# Antibody substitutions against outer dynein arm docking complex subunit 4

Target, outer dynein arm docking complex subunit 4: MSDPEGETLRSTFPSYMAEGERLYLCGEFSKAAQSFSNALYLQDGDKNCLVARSKCFLKMGDLERSLKDAEASLQSDPAFCKVIA

Starting antibody Fv, numbered sequentially along each chain: VH: EVQLQESGPSLVKPSQTLSLTCSVTGDSVTSQAWSWIRKFPGNKLEYMGYISSTGSTDYHPSLKSRISITRDTSKNQHYLQLSSVTTEDTATYYCANRPGEYWGEGTLVTVSA VL: DIVLTQSPATLSVTPGDSVSLSCRASQSVDIFLHWYQQKSHESPRLLIKYINTLDSGIPSRFSGSGSGTDFTLSINSVETEDFGMYFCQQLQNSPYTFGGGTKLEIK

Modelled complex:
Amino acid sequence: MSDPEGETLRSTFPSYMAEGERLYLCGEFSKAAQSFSNALYLQDGDKNCLVARSKCFLKMGDLERSLKDAEASLQSDPAFCKVIA
Amino acid sequence: EVQLQESGPSLVKPSQTLSLTCSVTGDSVTSQAWSWIRKFPGNKLEYMGYISSTGSTDYHPSLKSRISITRDTSKNQHYLQLSSVTTEDTATYYCANRPGEYWGEGTLVTVSA
Amino acid sequence: DIVLTQSPATLSVTPGDSVSLSCRASQSVDIFLHWYQQKSHESPRLLIKYINTLDSGIPSRFSGSGSGTDFTLSINSVETEDFGMYFCQQLQNSPYTFGGGTKLEIK
Repeated sequence: MSDPEGETLRSTFPSYMAEGERLYLCGEFSKAAQSFSNALYLQDGDKNCLVARSKCFLKMGDLERSLKDAEASLQSDPAFCKVIA
Repeated sequence: EVQLQESGPSLVKPSQTLSLTCSVTGDSVTSQAWSWIRKFPGNKLEYMGYISSTGSTDYHPSLKSRISITRDTSKNQHYLQLSSVTTEDTATYYCANRPGEYWGEGTLVTVSA
Repeated sequence: DIVLTQSPATLSVTPGDSVSLSCRASQSVDIFLHWYQQKSHESPRLLIKYINTLDSGIPSRFSGSGSGTDFTLSINSVETEDFGMYFCQQLQNSPYTFGGGTKLEIK
């Protein structure tokens, strides 16, 4: 039998990302940030999610948390930078 | 298999800084988020904070002015520093991964004059 | 902060009894509710993650249920090794918080 936690994480992470993006487009920035936080709990350090949540905090005027997430996104993916090049 | 072990002093005087080390084996300290939790007398658990795989930290708001969680990737360790301790900081301190799947044995720290 | 209220504070039972432990959250915690067991002089042990998923190696007599703000840990036919403290934890909102615990003790 496959790993139930692994299957849950794979199916739930994209759903939280999609819901966060939908909420962001609706102007619900606090709720969007929470959905992205749920996604980050499931996949710690995800670059795209950190960028998305940083944008939410920026829209909310929370410059400290916005910068913190933006800086974290720059650290999260050294291996992907290699692959992209 | 992941194993965690806390180390540090068992007695700290008021106003000093409590410093604890968590040694991680079986996984890299950069592979996931790692947390500190403490248990007060009376069986109350408090989640103190964590350091993410990217090195970003999140701290309990009541501790934010006194807490620092850091890591050393070459030693595969993460650390807790809690400054200006009082007797109310007497607790058993645990390190764990953030989901709580792996816990250290815990270390009792007593803050006493 | 999200407050988790566990009840009862103490539950006295005989081995073989089936029990239910309650955890109520002050606001929704989505799926981010875990249950831990802690025996005397031991570290917490993850039992149930994400409301109802047994962690690896946990006996099937343990189960979790609930949603939103109201959650239950059930133990079907308590064994002597099950006595100890039980805590729920929410990981929906920082700061992450634990309930006050339920002590499961022998009658």

All structures and binding outcomes here are computed predictions, untested by experiment.

## 1. Heavy A33N and light H34V

How do these CDR-H1 and CDR-L1 substitutions compare with the starting design, the first reference?

Prediction: The design ranks far lower. In the reference, heavy A33 grazes target D44 and light H34 hydrogen-bonds to target Y41. Valine cannot make that bond, but with no reliable pose, neither substitution can be singled out.

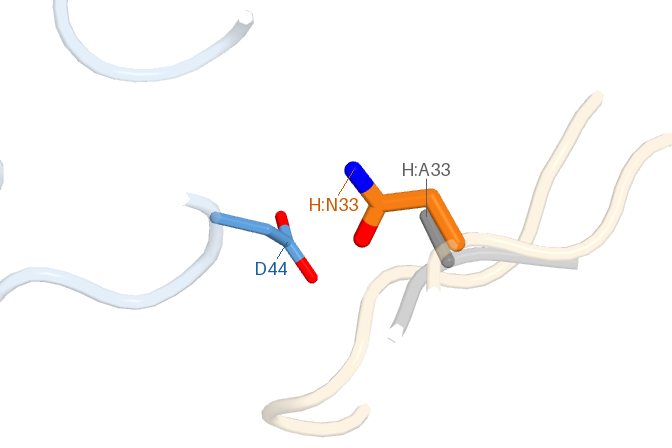
Heavy A33N overlaid on the reference pose near target D44, with the old side chain gray, the new one orange and target residues blue. Dashes in these pictures mark polar contacts in a single prediction; the text follows the consensus of the predictions, so the two can differ.

## 2. Heavy S52T and light K49R

What follows from conservative substitutions in CDR-H2 and the light framework?

Prediction: The pair ranks far lower. Heavy S52 lightly touches target D44, while light K49 forms a salt bridge with target E5. The replacements keep the hydroxyl and the charge but add bulk, a possible cause that the uncertain pose cannot confirm.

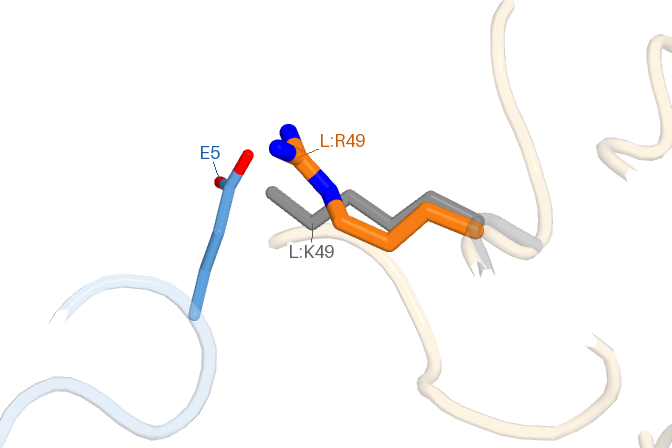
Light K49R overlaid on the reference pose beside target E5.

## 3. Light F32Y

What does adding a hydroxyl to this CDR-L1 ring do?

Prediction: It ranks far lower. Light F32 nestles against target Y16, N38, Y41 and L42, whereas the tyrosine design has no dependable pose. The hydroxyl may lack room or a bonding partner there.

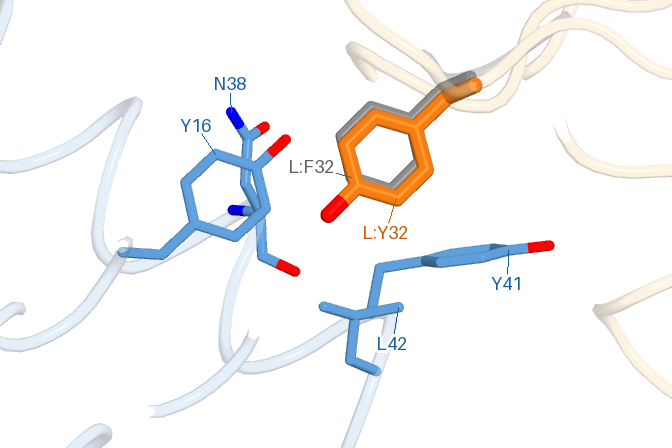
Light F32Y overlaid on the reference pose among target Y16, N38, Y41 and L42.

## 4. Heavy D58G and light I31V

How do smaller residues fare in CDR-H2 and CDR-L1?

Prediction: Together they rank far lower. Heavy D58 has no consistent target contact and light I31 only brushes target T12 and Y16, so contacts do not explain why the pose becomes unreliable. Glycine might loosen its loop.

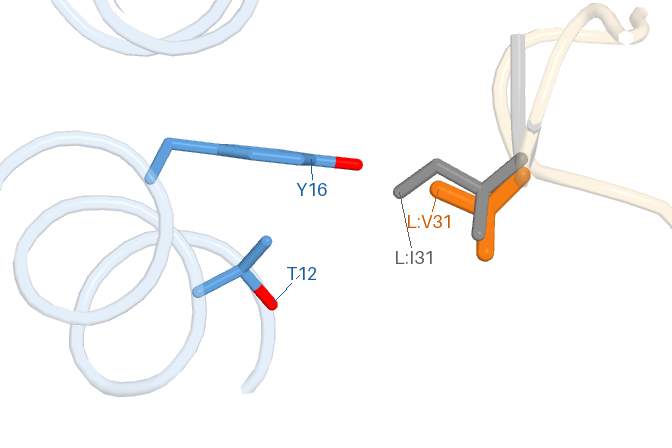
Light I31V overlaid on the reference pose near target T12 and Y16.

## 5. Light N93L

What happens when leucine replaces this CDR-L3 amide?

Prediction: The design ranks higher and becomes the reference. Both residues merely skim target Q34, leaving the gain unexplained by contacts.

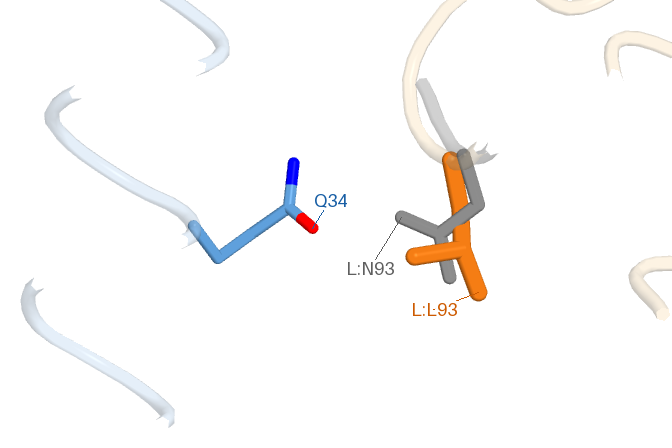
Light N93L beside target Q34.

## 6. Light Y50W and light Q92T

How does a larger CDR-L2 ring combine with a shorter CDR-L3 side chain?

Prediction: This combination ranks far lower. Light Y50 rests against target Y41 and L42, and light Q92 makes a backbone hydrogen bond with target Q34. Tryptophan's bulk or threonine's branching could disturb these, but no trustworthy pose emerges.

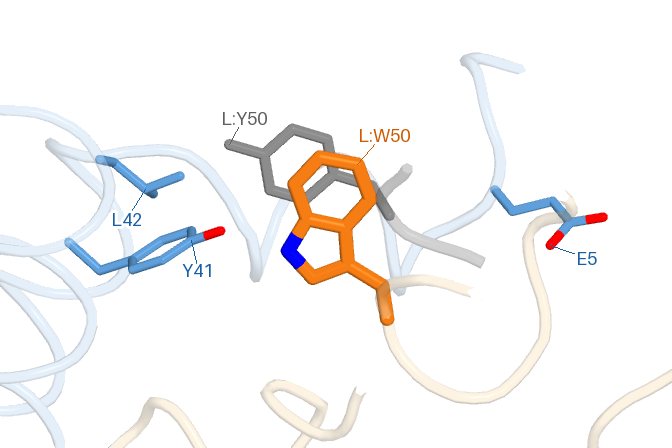
Light Y50W with target E5, Y41 and L42.

## 7. Heavy S53D and light D30E

Where do these acidic substitutions in CDR-H2 and CDR-L1 place the design?

Prediction: It ranks far lower, without a credible pose. Heavy S53 hydrogen-bonds to target D44, which aspartate would be expected to repel. Lengthening light D30 may also upset its hydrogen bond and packing with target Y16.

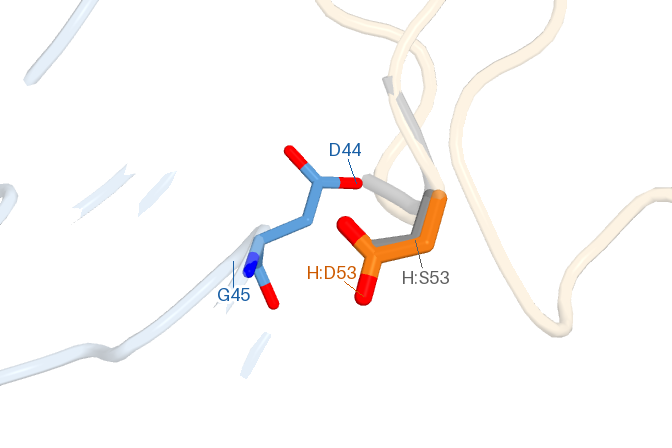
Heavy S53D overlaid on the reference pose near target D44 and G45.

## 8. Heavy T54V and light Y50R

What comes of valine in CDR-H2 with arginine in CDR-L2?

Prediction: The pair ranks higher, giving a new reference. Heavy V54 keeps threonine's packing on target A72 and S76 and adds G45 and Q75, suggesting that a methyl suits this patch better than a hydroxyl.

Light R50 gives up tyrosine's packing on target Y41 and L42 and finds no stable partner. Light I31 gains target S11, while light F32 loses target L42. The credit cannot be divided between the substitutions.

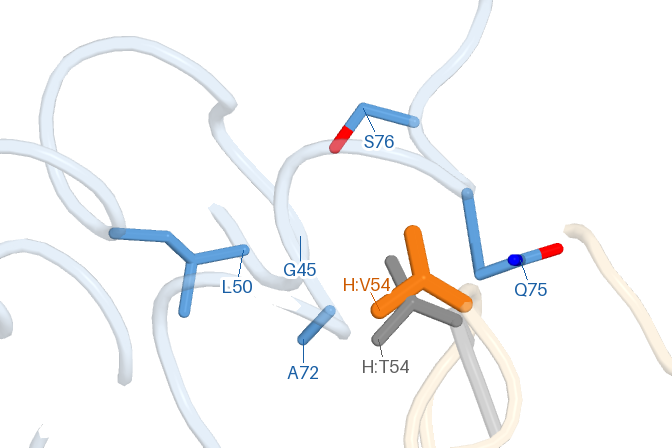
Heavy T54V among target G45, L50, A72, Q75 and S76.

## 9. Heavy V54Y and light F32W

How do larger side chains fare at these CDR-H2 and CDR-L1 positions?

Prediction: They rank far lower. Heavy V54 already lies against the target's A72 patch, and light F32 against target Y16, N38 and Y41. Crowding at either site is plausible, though the pose is too uncertain to tell.

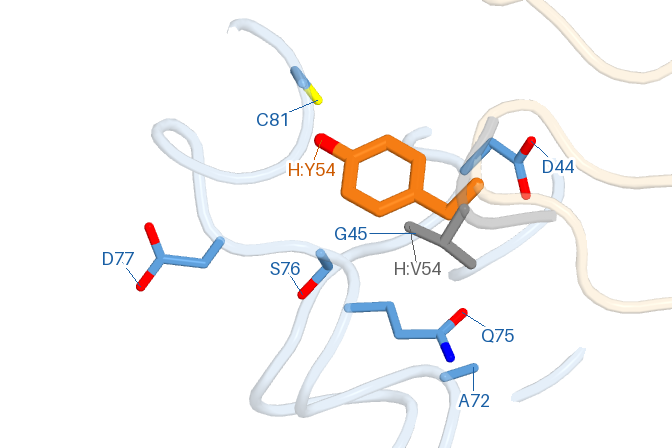
Heavy V54Y near target D44, G45, A72, Q75 and S76.

## 10. Heavy P99K and light L91V

What results from lysine in CDR-H3 and valine in CDR-L3?

Prediction: The design ranks higher and takes over as the reference. Where proline only grazes target Y41, heavy K99 packs against it and hydrogen-bonds to the target's L42 backbone. Light V91 retains leucine's packing on Y41, and heavy R98 gains packing on target D44. Lysine's reach and amino group may help, although it is not tested alone.

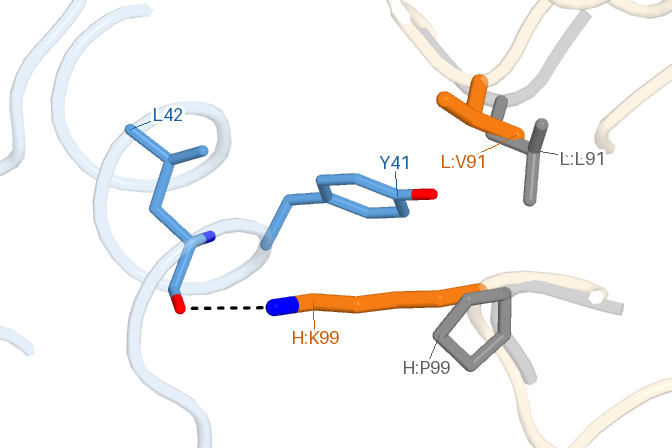
Heavy P99K and light L91V around target Y41 and L42.

## 11. Light H34V and light Y96L

What if aliphatic side chains replace these CDR-L1 and CDR-L3 rings?

Prediction: The result ranks far lower. Light V34 lacks histidine's hydrogen bond to target Y41, and light L96 loses tyrosine's packing on it. Heavy R98 also stops packing on target D44. A poorer enclosure of Y41 is the likely cost.

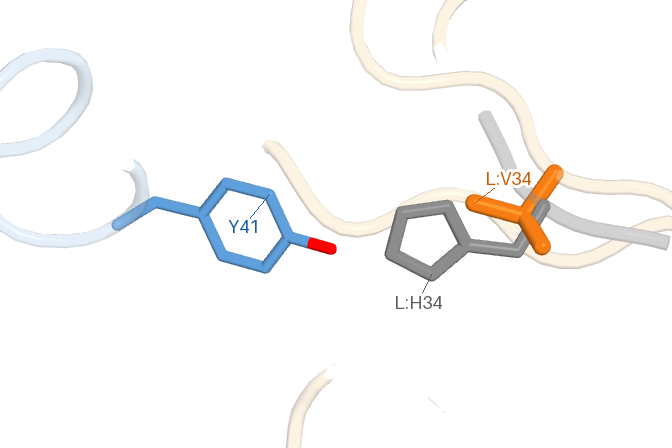
Light H34V beside target Y41.

## 12. Heavy S53D

How does this CDR-H2 aspartate fare on its own?

Prediction: It ranks lower. Serine's hydrogen bonds to target D44 give way to packing that brings negative charges together, suggesting repulsion. Heavy V54 also loses target G45, and heavy R98 its packing on D44.

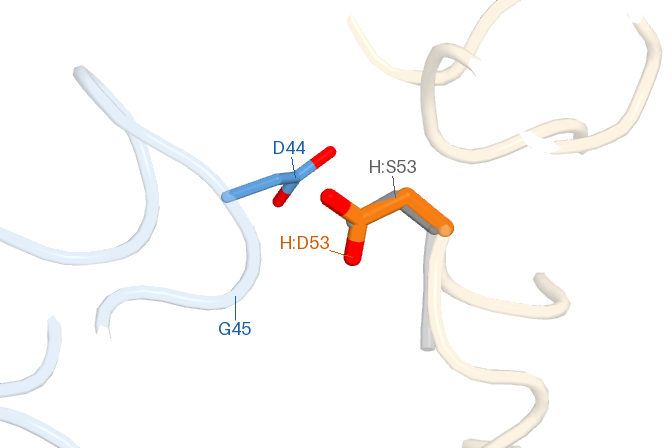
Heavy S53D near target D44 and G45.

## 13. Heavy S52D and light F32H

What do aspartate in CDR-H2 and histidine in CDR-L1 do together?

Prediction: The design ranks far lower. Heavy D52 puts a like charge near target D44, which serine only brushes. Light H32 hydrogen-bonds to target Y16 and N38 but lacks phenylalanine's packing on Y41 and L42.

Light D30 loses its bond to target Y16, and heavy V54 and R98 shed packing on target G45 and D44, respectively. The new bonds apparently cannot offset the repulsion and lost contacts.

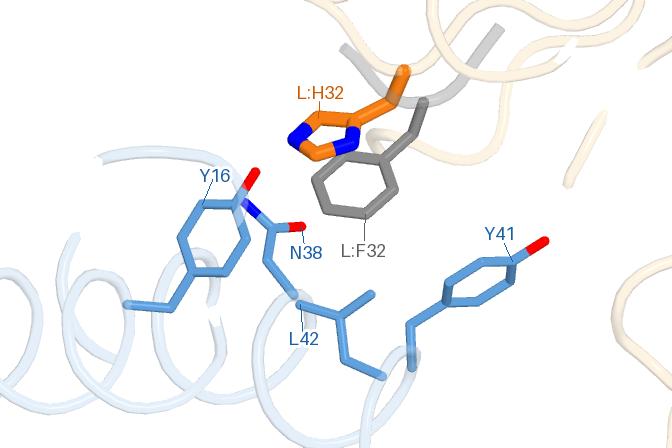
Light F32H among target Y16, N38, Y41 and L42.

## 14. Heavy Q32L

What is the effect of leucine at this CDR-H1 position?

Prediction: It ranks about level, and the reference stays. Glutamine's faint contact with target D44 disappears, while light H34 gains packing on target Y41. Heavy Q32 seems to contribute little.

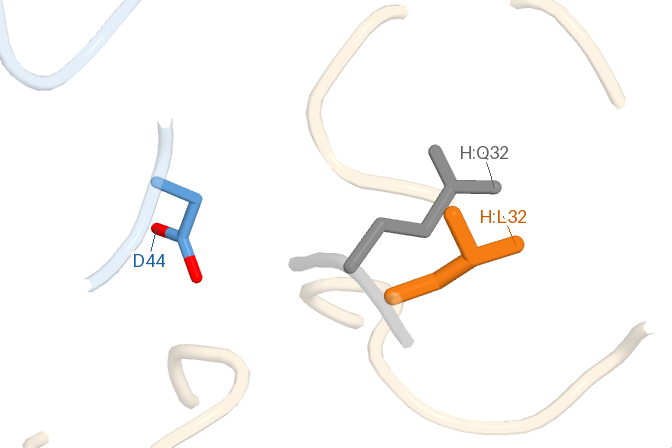
Heavy Q32L near target D44.

## 15. Heavy K99R and light H34R

How does arginine do in both CDR-H3 and CDR-L1?

Prediction: This pair ranks far lower. Heavy R99 keeps the hydrogen bond to the target's L42 backbone but loses lysine's packing on target Y41. Light R34, like histidine, hydrogen-bonds to Y41. With both bonds preserved, shape or added charge may be responsible.

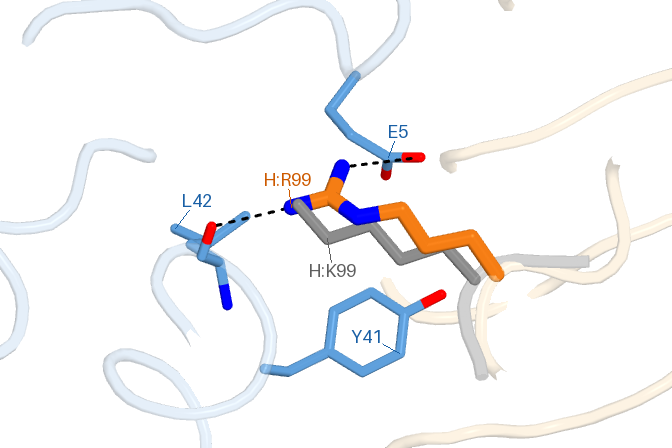
Heavy K99R with target E5, Y41 and L42.

## What does this target want from a binder?

Design 10 is the best overall, carrying heavy T54V and P99K with light Y50R, L91V and N93L. It ranks far higher than the start and has a confidently predicted interface.

Its sequence: VH: EVQLQESGPSLVKPSQTLSLTCSVTGDSVTSQAWSWIRKFPGNKLEYMGYISSVGSTDYHPSLKSRISITRDTSKNQHYLQLSSVTTEDTATYYCANRKGEYWGEGTLVTVSA VL: DIVLTQSPATLSVTPGDSVSLSCRASQSVDIFLHWYQQKSHESPRLLIKRINTLDSGIPSRFSGSGSGTDFTLSINSVETEDFGMYFCQQVQLSPYTFGGGTKLEIK

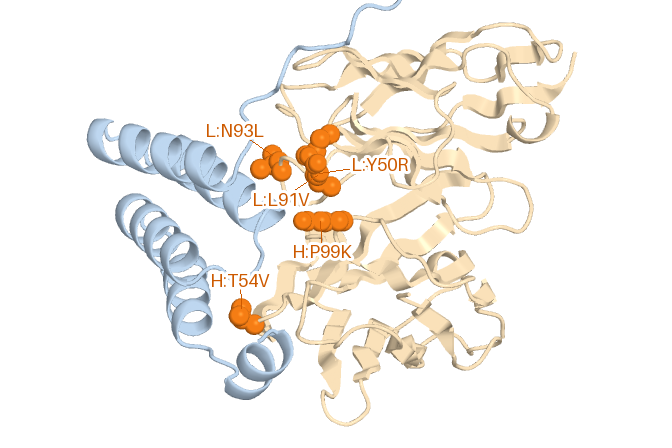
The final complex, with the target pale blue, the binder pale orange and side chains that differ from the start as orange spheres.

The predictions favor enclosing the target's helical Y41 with light F32, V91 and Y96 and heavy R98 and K99, plus a hydrogen bond from light H34. The long, basic heavy residues also bond to the neighboring target backbone. Light D30 supplies hydrogen bonds to target Y16 and N38, and light Q92 engages target Q34.

At the target's loop residue D44, they favor a small hydroxyl at heavy 53 and a salt bridge from heavy R98. Nearby, compact, nonpolar heavy V54 covers target G45, A72 and Q75, heavy T57 bonds to target K68, and heavy K64 pairs with target E64. Leucine is preferred to asparagine at light 93, for reasons that remain unclear.

The predictions argue most directly against aspartate at heavy 53 and tyrosine at light 32. Evidence from paired substitutions also discourages aspartate at heavy 52, tyrosine at heavy 54, other rings at light 32, and replacing light H34 or Y96.